The target is a glutaredoxin domain-containing protein from unclassified Chloroflexota.

Target sequence: MARLVVYGRSGYCPDMMRWDRWVREHPLAYVLFDIDVDTDARAFVVRHTGHRSVPTLVIAPDDGFDPIEDPAALIRSARDVDRGSMLTEPSAPTIEAFLHRNGIAFGGAGGDPSIVAPNIERAGRHRAPIGRA

Starting binder: MSEEERRRLFELKERIIERLVSEAVEDPELRRKLTPWLKELAGEEYEDMSLEEVEREARKRIAEVLEFVREEAQ

In silico complex, binder last:
Amino acid sequence: MARLVVYGRSGYCPDMMRWDRWVREHPLAYVLFDIDVDTDARAFVVRHTGHRSVPTLVIAPDDGFDPIEDPAALIRSARDVDRGSMLTEPSAPTIEAFLHRNGIAFGGAGGDPSIVAPNIERAGRHRAPIGRA
Amino acid sequence: MSEEERRRLFELKERIIERLVSEAVEDPELRRKLTPWLKELAGEEYEDMSLEEVEREARKRIAEVLEFVREEAQ
Repeated sequence: MARLVVYGRSGYCPDMMRWDRWVREHPLAYVLFDIDVDTDARAFVVRHTGHRSVPTLVIAPDDGFDPIEDPAALIRSARDVDRGSMLTEPSAPTIEAFLHRNGIAFGGAGGDPSIVAPNIERAGRHRAPIGRA
Repeated sequence: MSEEERRRLFELKERIIERLVSEAVEDPELRRKLTPWLKELAGEEYEDMSLEEVEREARKRIAEVLEFVREEAQ
């Protein structure tokens, strides 16, 4: 089983506002890391995208937070690029395609009508398994 | 590049961003919120961007934000 992990931020961020709007329209469950207060989460995002690019969506195993497989290498910007296990600063169509392909259920249009409320677990990455690979 | 030249380049990037926001965004509150976010383009994580690249990226981001705000108002 896989789960959705989202790296976001509490500060003003138009891309996060776009994601928040999508979630209001399509409720779903995910784990949220806030890069404004969690330096390990910020380091993860910078390592994988080159910048503080949020939201960054990650498909992780149920018992972890790291990508279930290595995301595809970037040619240029990570913005709106579906990398298999990772998707950064996405548009709505790309979010939908990414979640469908990875088996992540969501409510609203195009989704599962039985999902009517979001389930967002805020977490701290400082206690996550160290990526000793 | 000297530390003084690097600091001057940083200041030029910030000035470009401030000018672009002033030119494109009429709402003072939106300017206030948007400017710090855009100024991340002048920071260390984008240090390899030229002044031209910063301007191009900032214009693109401003246009996207104005589109989003317009849609939210409908």

All structures and effects on binding here are a model's predictions, presumably reasonable but not measured.

Problem 1. What does E45P, in the binder's loop, do to the starting design?

Solution. The variant ranks better and becomes the baseline. Glu45 packed against target Arg52, formed a salt bridge with it and hydrogen-bonded to its backbone. Pro45 instead rests against target Gly50 and His51. Its rigid ring may steady the loop enough to offset both the lost bonds and a new approach between binder Arg61 and the like-charged target Arg79.

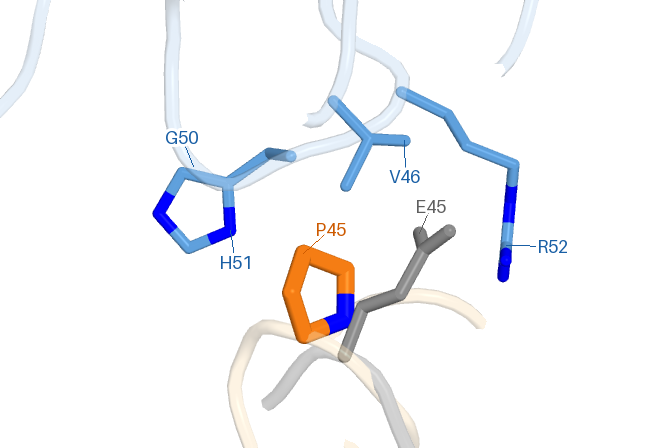
E45P near target Val46, Gly50, His51 and Arg52, with the old side chain gray, the new one orange and target residues blue. The close-ups each come from a single predicted structure, whose polar contacts are dashed; the text follows the consensus of the predictions, so the two can differ.

Problem 2. How does the neighboring loop mutation E44F fare?

Solution. It is expected to give a stronger binder and is kept. Glu44 had no lasting contact, whereas Phe44 takes over from Pro45 against target Gly50. Binder Tyr46 also gains packing and a hydrogen bond with target Ser77. Glycine leaves backbone exposed, which may suit a flat ring.

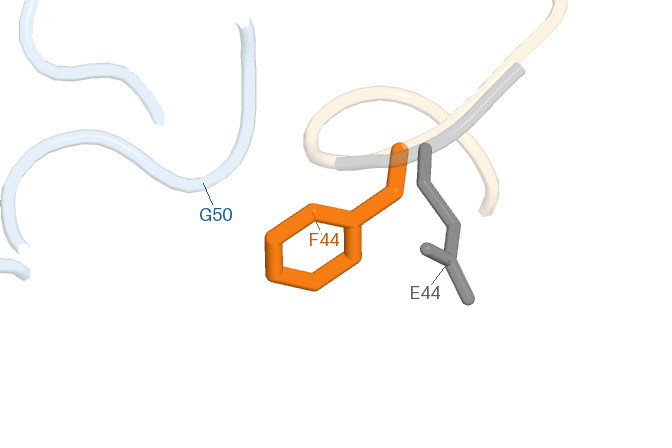
E44F beside target Gly50.

Problem 3. What follows from L41T in the binder's second helix?

Solution. The modelled interaction gets stronger, so Thr41 stays. Leu41 made no consistent contact, and Thr41 only grazes target Glu89, while binder Glu40 stops packing on target His51. A small hydroxyl-bearing residue may suit these polar surroundings, though the contacts hardly explain the gain.

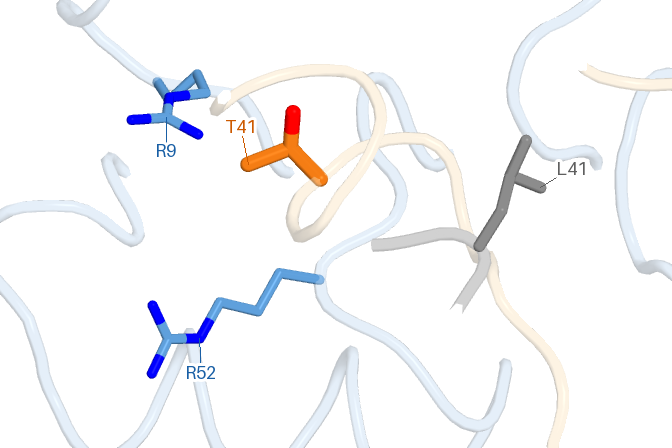
L41T with target Arg9 and Arg52.

Problem 4. Does M49L in the binder's loop matter?

Solution. The ranking is about level, and the baseline keeps Met49. Both hydrophobic side chains merely brush target Arg76, so the swap probably changes little at the interface.

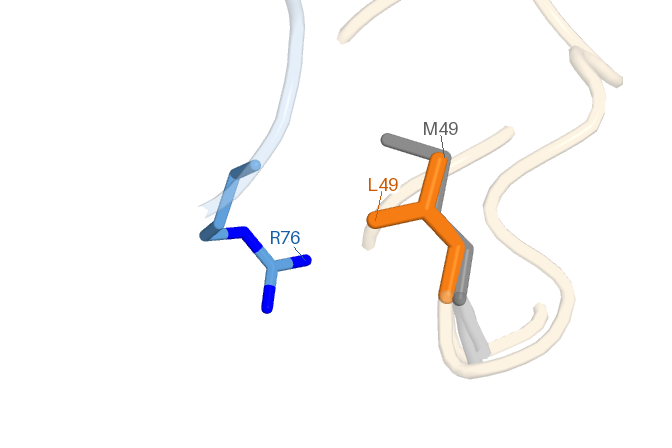
M49L near target Arg76.

Problem 5. What happens with K33A in the binder's second helix plus F68Y and E72K in its third?

Solution. The predicted effect is strongly negative, and the baseline stands. Lys33 lay against target Tyr12, Phe68 against target Met17, Arg18 and Arg21, and Glu72 paired with target Arg21 and Arg24. The variant cannot be placed reliably. Lysine facing arginines is a plausible problem, but no mutation is tested alone.

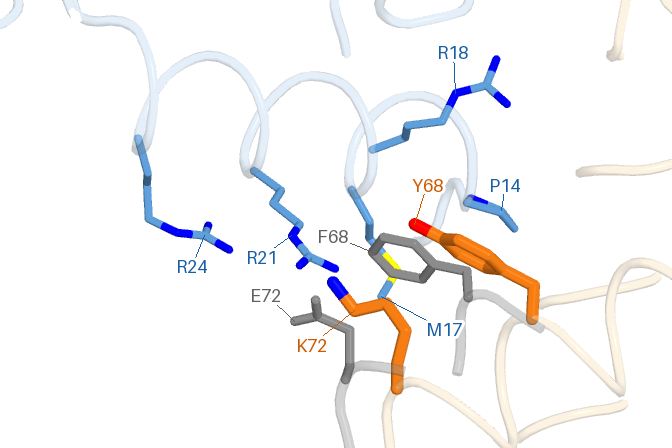
F68Y and E72K with target Met17, Arg18, Arg21 and Arg24.

Problem 6. How do E53L, F68Y and E72D, all in the binder's third helix, compare?

Solution. This is expected to be a weaker binder and is dropped. Leu53 loses the salt bridge to target Arg76, and Tyr68 retains packing only on target Arg18. The shorter Asp72 touches target Met17 and pairs with Arg21, but no longer Arg24. Binder Trp37 and Val69 gain packing on target Asp15 and Pro14, respectively, apparently without compensating. The blame cannot be apportioned.

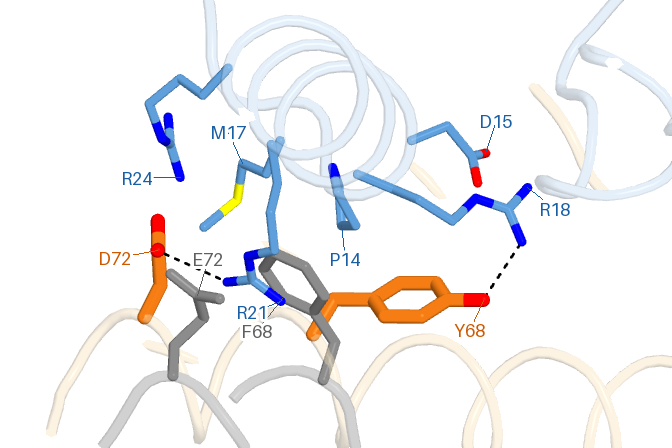
F68Y and E72D with target Met17, Arg18, Arg21 and Arg24.

Problem 7. What do K33L, A42L and G43L do in the binder's second helix?

Solution. Together they are computed to be favorable, and all are carried forward. Leu33 packs on target Tyr12 as lysine did, but without a charge. Leu42, like alanine, has no stable contact, and Leu43 loses glycine's backbone hydrogen bond to target His51. Binder Tyr46 gains packing on target Arg76. Leucines may firm up the helix, but their individual shares are unclear.

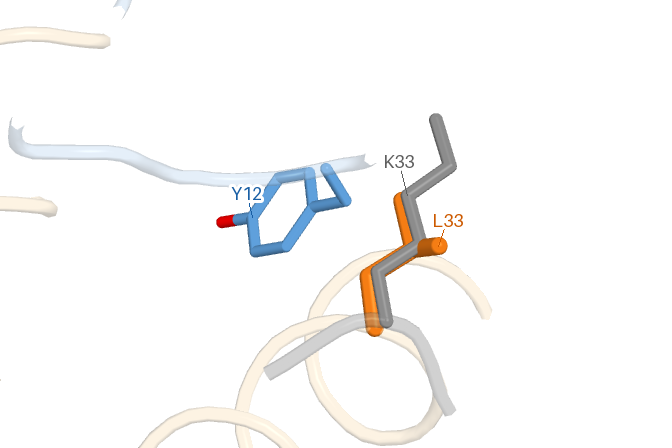
K33L beside target Tyr12.

Problem 8. What about the charge reversal R7E in the binder's first helix?

Solution. The predicted effect is neutral, and Arg7 remains. Neither side chain engages the target, which probably explains the indifference to charge.

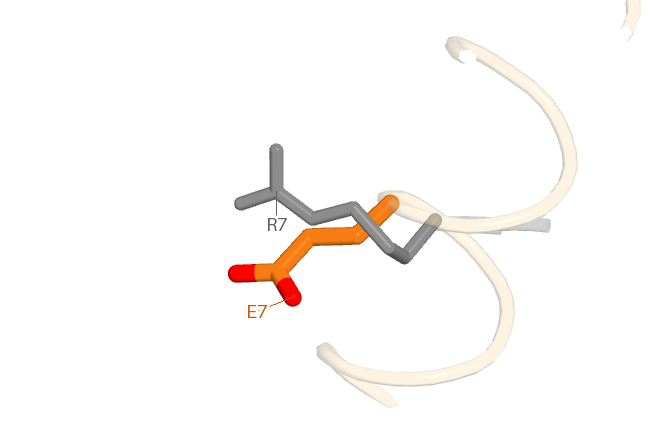
R7E, with no target residue close enough to draw.

Problem 9. How does E53M in the binder's third helix perform?

Solution. It ranks better and gives the new baseline. The salt bridge to target Arg76 disappears, and Met53 finds no regular partner. Elsewhere, the backbones of binder Thr41 and Phe44 replace that of Glu40 in hydrogen-bonding to target His51, and Glu40 packs on target Arg52. Phe44 stops packing on His51, and binder Tyr46 leaves Arg76. The benefit seems indirect, arising from this rearrangement.

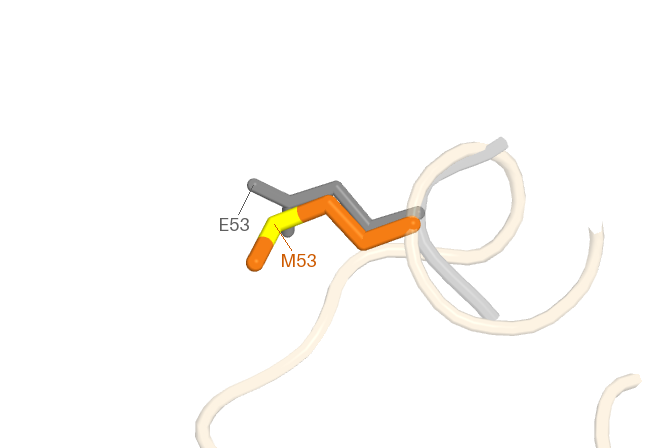
E53M, with no target residue within drawing range.

Problem 10. What comes of L30K and L42W in the binder's second helix, with F44L in its loop?

Solution. The modelled interaction gets much weaker, so none is kept. Leu30 and Leu42 lightly touched target Tyr12 and His51, respectively, and Phe44's backbone bonded to His51. None of the replacements holds a contact. Binder Trp37 also leaves Tyr12, and Pro45 and Tyr46 leave target Val46, suggesting that the combination unseats both helix and loop.

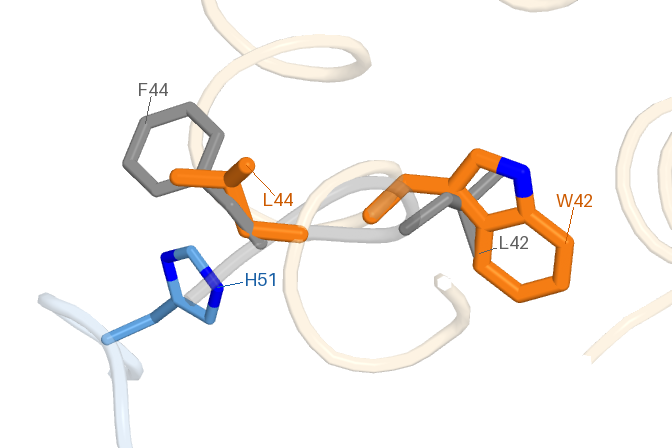
L42W and F44L near target His51.

Problem 11. Binder Arg61, in the third helix, lies near target Arg79. What does R61E do?

Solution. The variant ranks far worse, and Arg61 stays. Despite the like charges, arginine packed on Arg79 and formed a salt bridge with target Glu89. Glu61 pairs with target Arg18 and Arg79, and binder Tyr46 regains target Ser77. However, the Thr41 and Phe44 bonds to His51 vanish, as does Glu40's packing on Arg52. The new charge pairs may pull the binder out of position.

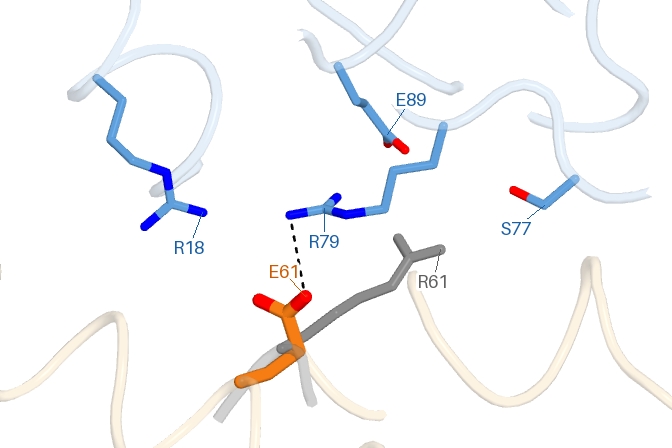
R61E with target Arg18, Ser77, Arg79 and Glu89.

Problem 12. What if L42A restores the original residue in the binder's second helix?

Solution. The change is computed to be highly unfavorable, so Leu42 is retained. Leucine only skimmed target His51, yet with alanine that touch goes, along with the Thr41 and Phe44 bonds to His51 and Pro45's packing on target Val46. Leu42 probably supports the shape of the adjoining loop.

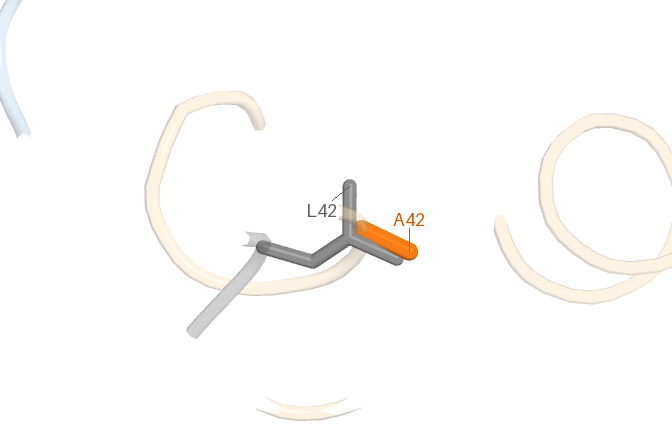
L42A, with no target residue near enough to show.

Problem 13. How does L33F in the binder's second helix fare?

Solution. A much weaker binder is expected, and Leu33 stays. Phenylalanine still packs on target Tyr12, but binder Asp48 loses its hydrogen bond to target His51, and Arg61 its salt bridge to target Glu89. The bulkier ring may shift the whole binder.

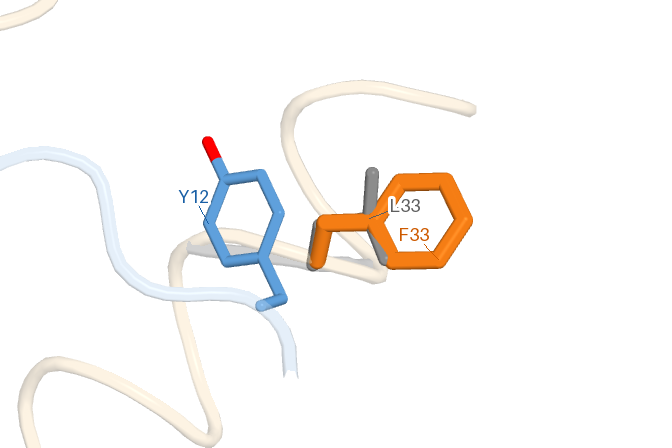
L33F beside target Tyr12.

Problem 14. What happens when L33F joins F44L in the binder's loop and E72Q in its third helix?

Solution. The predicted effect is sharply negative, leaving the baseline unchanged. No dependable placement emerges to compare with the old contacts to target Tyr12, His51, Arg21 and Arg24. Gln72 lacks the charge for salt bridges, but L33F already ranked far worse alone, so the other mutations cannot be judged.

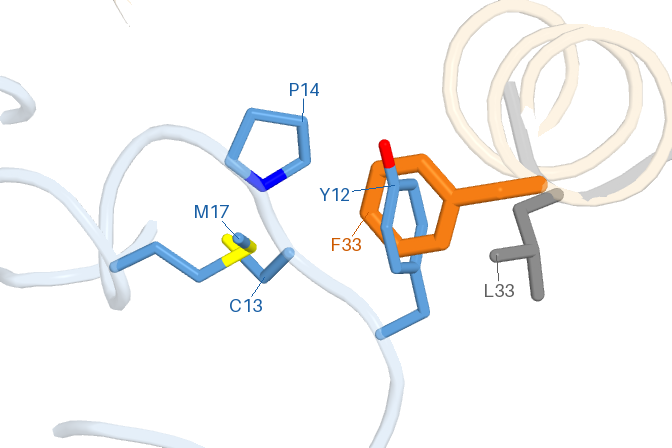
L33F with target Tyr12, Cys13, Pro14 and Met17, the variant laid onto the earlier design's pose.

Problem 15. What does the charge-preserving R61K do in the binder's third helix?

Solution. It ranks far worse and is discarded. Lysine remains near the like-charged target Arg79 but neither packs on it nor pairs with target Glu89. Binder Tyr46 and Asp48 also lose hydrogen bonds to target Gly50 and His51, respectively. Since glutamate also fared poorly, arginine's flat guanidinium group seems to matter beyond its charge.

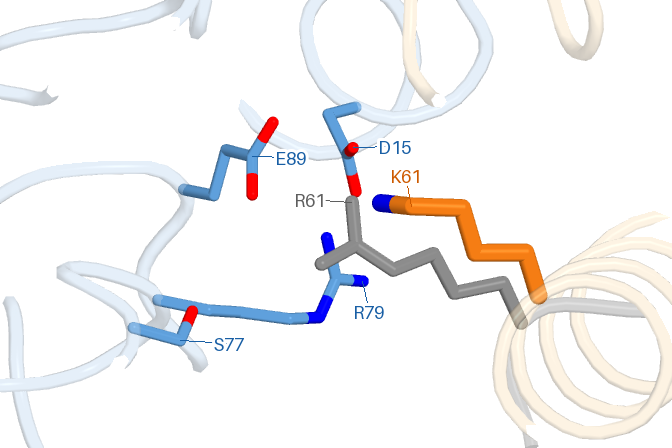
R61K with target Asp15, Ser77, Arg79 and Glu89.

Problem 16. What results from L33V in the binder's second helix, P45L in its loop and E64Q in its third helix?

Solution. The modelled interaction weakens greatly, and the baseline holds. Leu33 packed on target Tyr12, Pro45 on target Val46 and His51, and Glu64 paired with target Arg79. The variant has no trustworthy pose. Shorter reach, a looser loop and lost charge could each contribute.

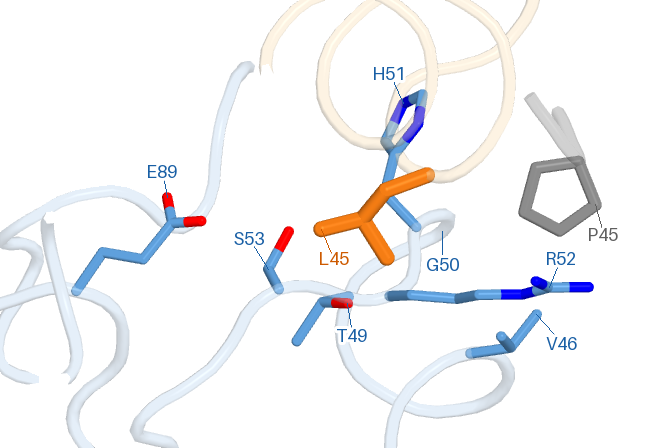
P45L with target Val46, Gly50, His51 and Arg52, the variant laid onto the earlier design's pose.

The best design overall is variant 9, carrying K33L, L41T, A42L, G43L, E44F, E45P and E53M. It ranks far better than the start, with a confidently predicted interface.

Final binder: MSEEERRRLFELKERIIERLVSEAVEDPELRRLLTPWLKETLLFPYEDMSLEMVEREARKRIAEVLEFVREEAQ

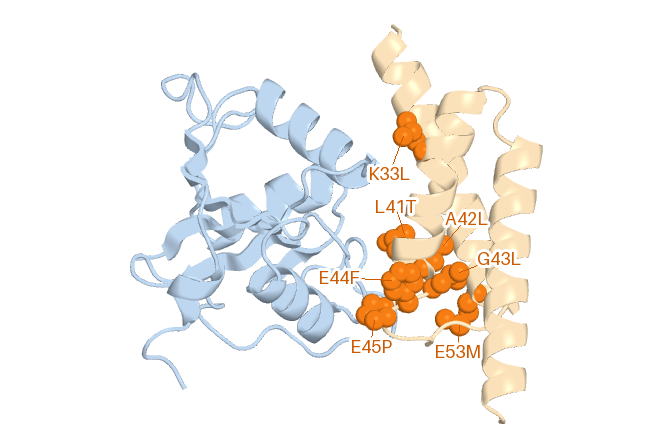
The final complex, with the target pale blue, the binder pale orange and side chains that differ from the start as orange spheres.

The predictions favor hydrophobic packing on target Tyr12 and Pro14, supplied by binder Leu33, Trp37 and Val65, with Phe68 against target Met17, Arg18 and Arg21. Acidic residues meet the target's arginines: binder Glu40 pairs with Arg9 and Arg52, Glu64 with Arg79, Glu71 with Arg21, and Glu72 with Arg21 and Arg24. These roles rest mainly on modelled contacts, as most were never tested singly.

Around target Val46, Gly50 and His51, the predictions favor a well-supported loop: Thr41, Phe44 and Asp48 hydrogen-bond to His51, rigid Pro45 and aromatic Tyr46 provide packing, and Leu42 and Met53 appear to help indirectly. Position 61 prefers arginine, which spans target Arg79 and Glu89. The choices to avoid are phenylalanine at 33, alanine at 42 in this loop arrangement, lysine or glutamate at 61, and adding salt bridges at the expense of the loop's hold on His51.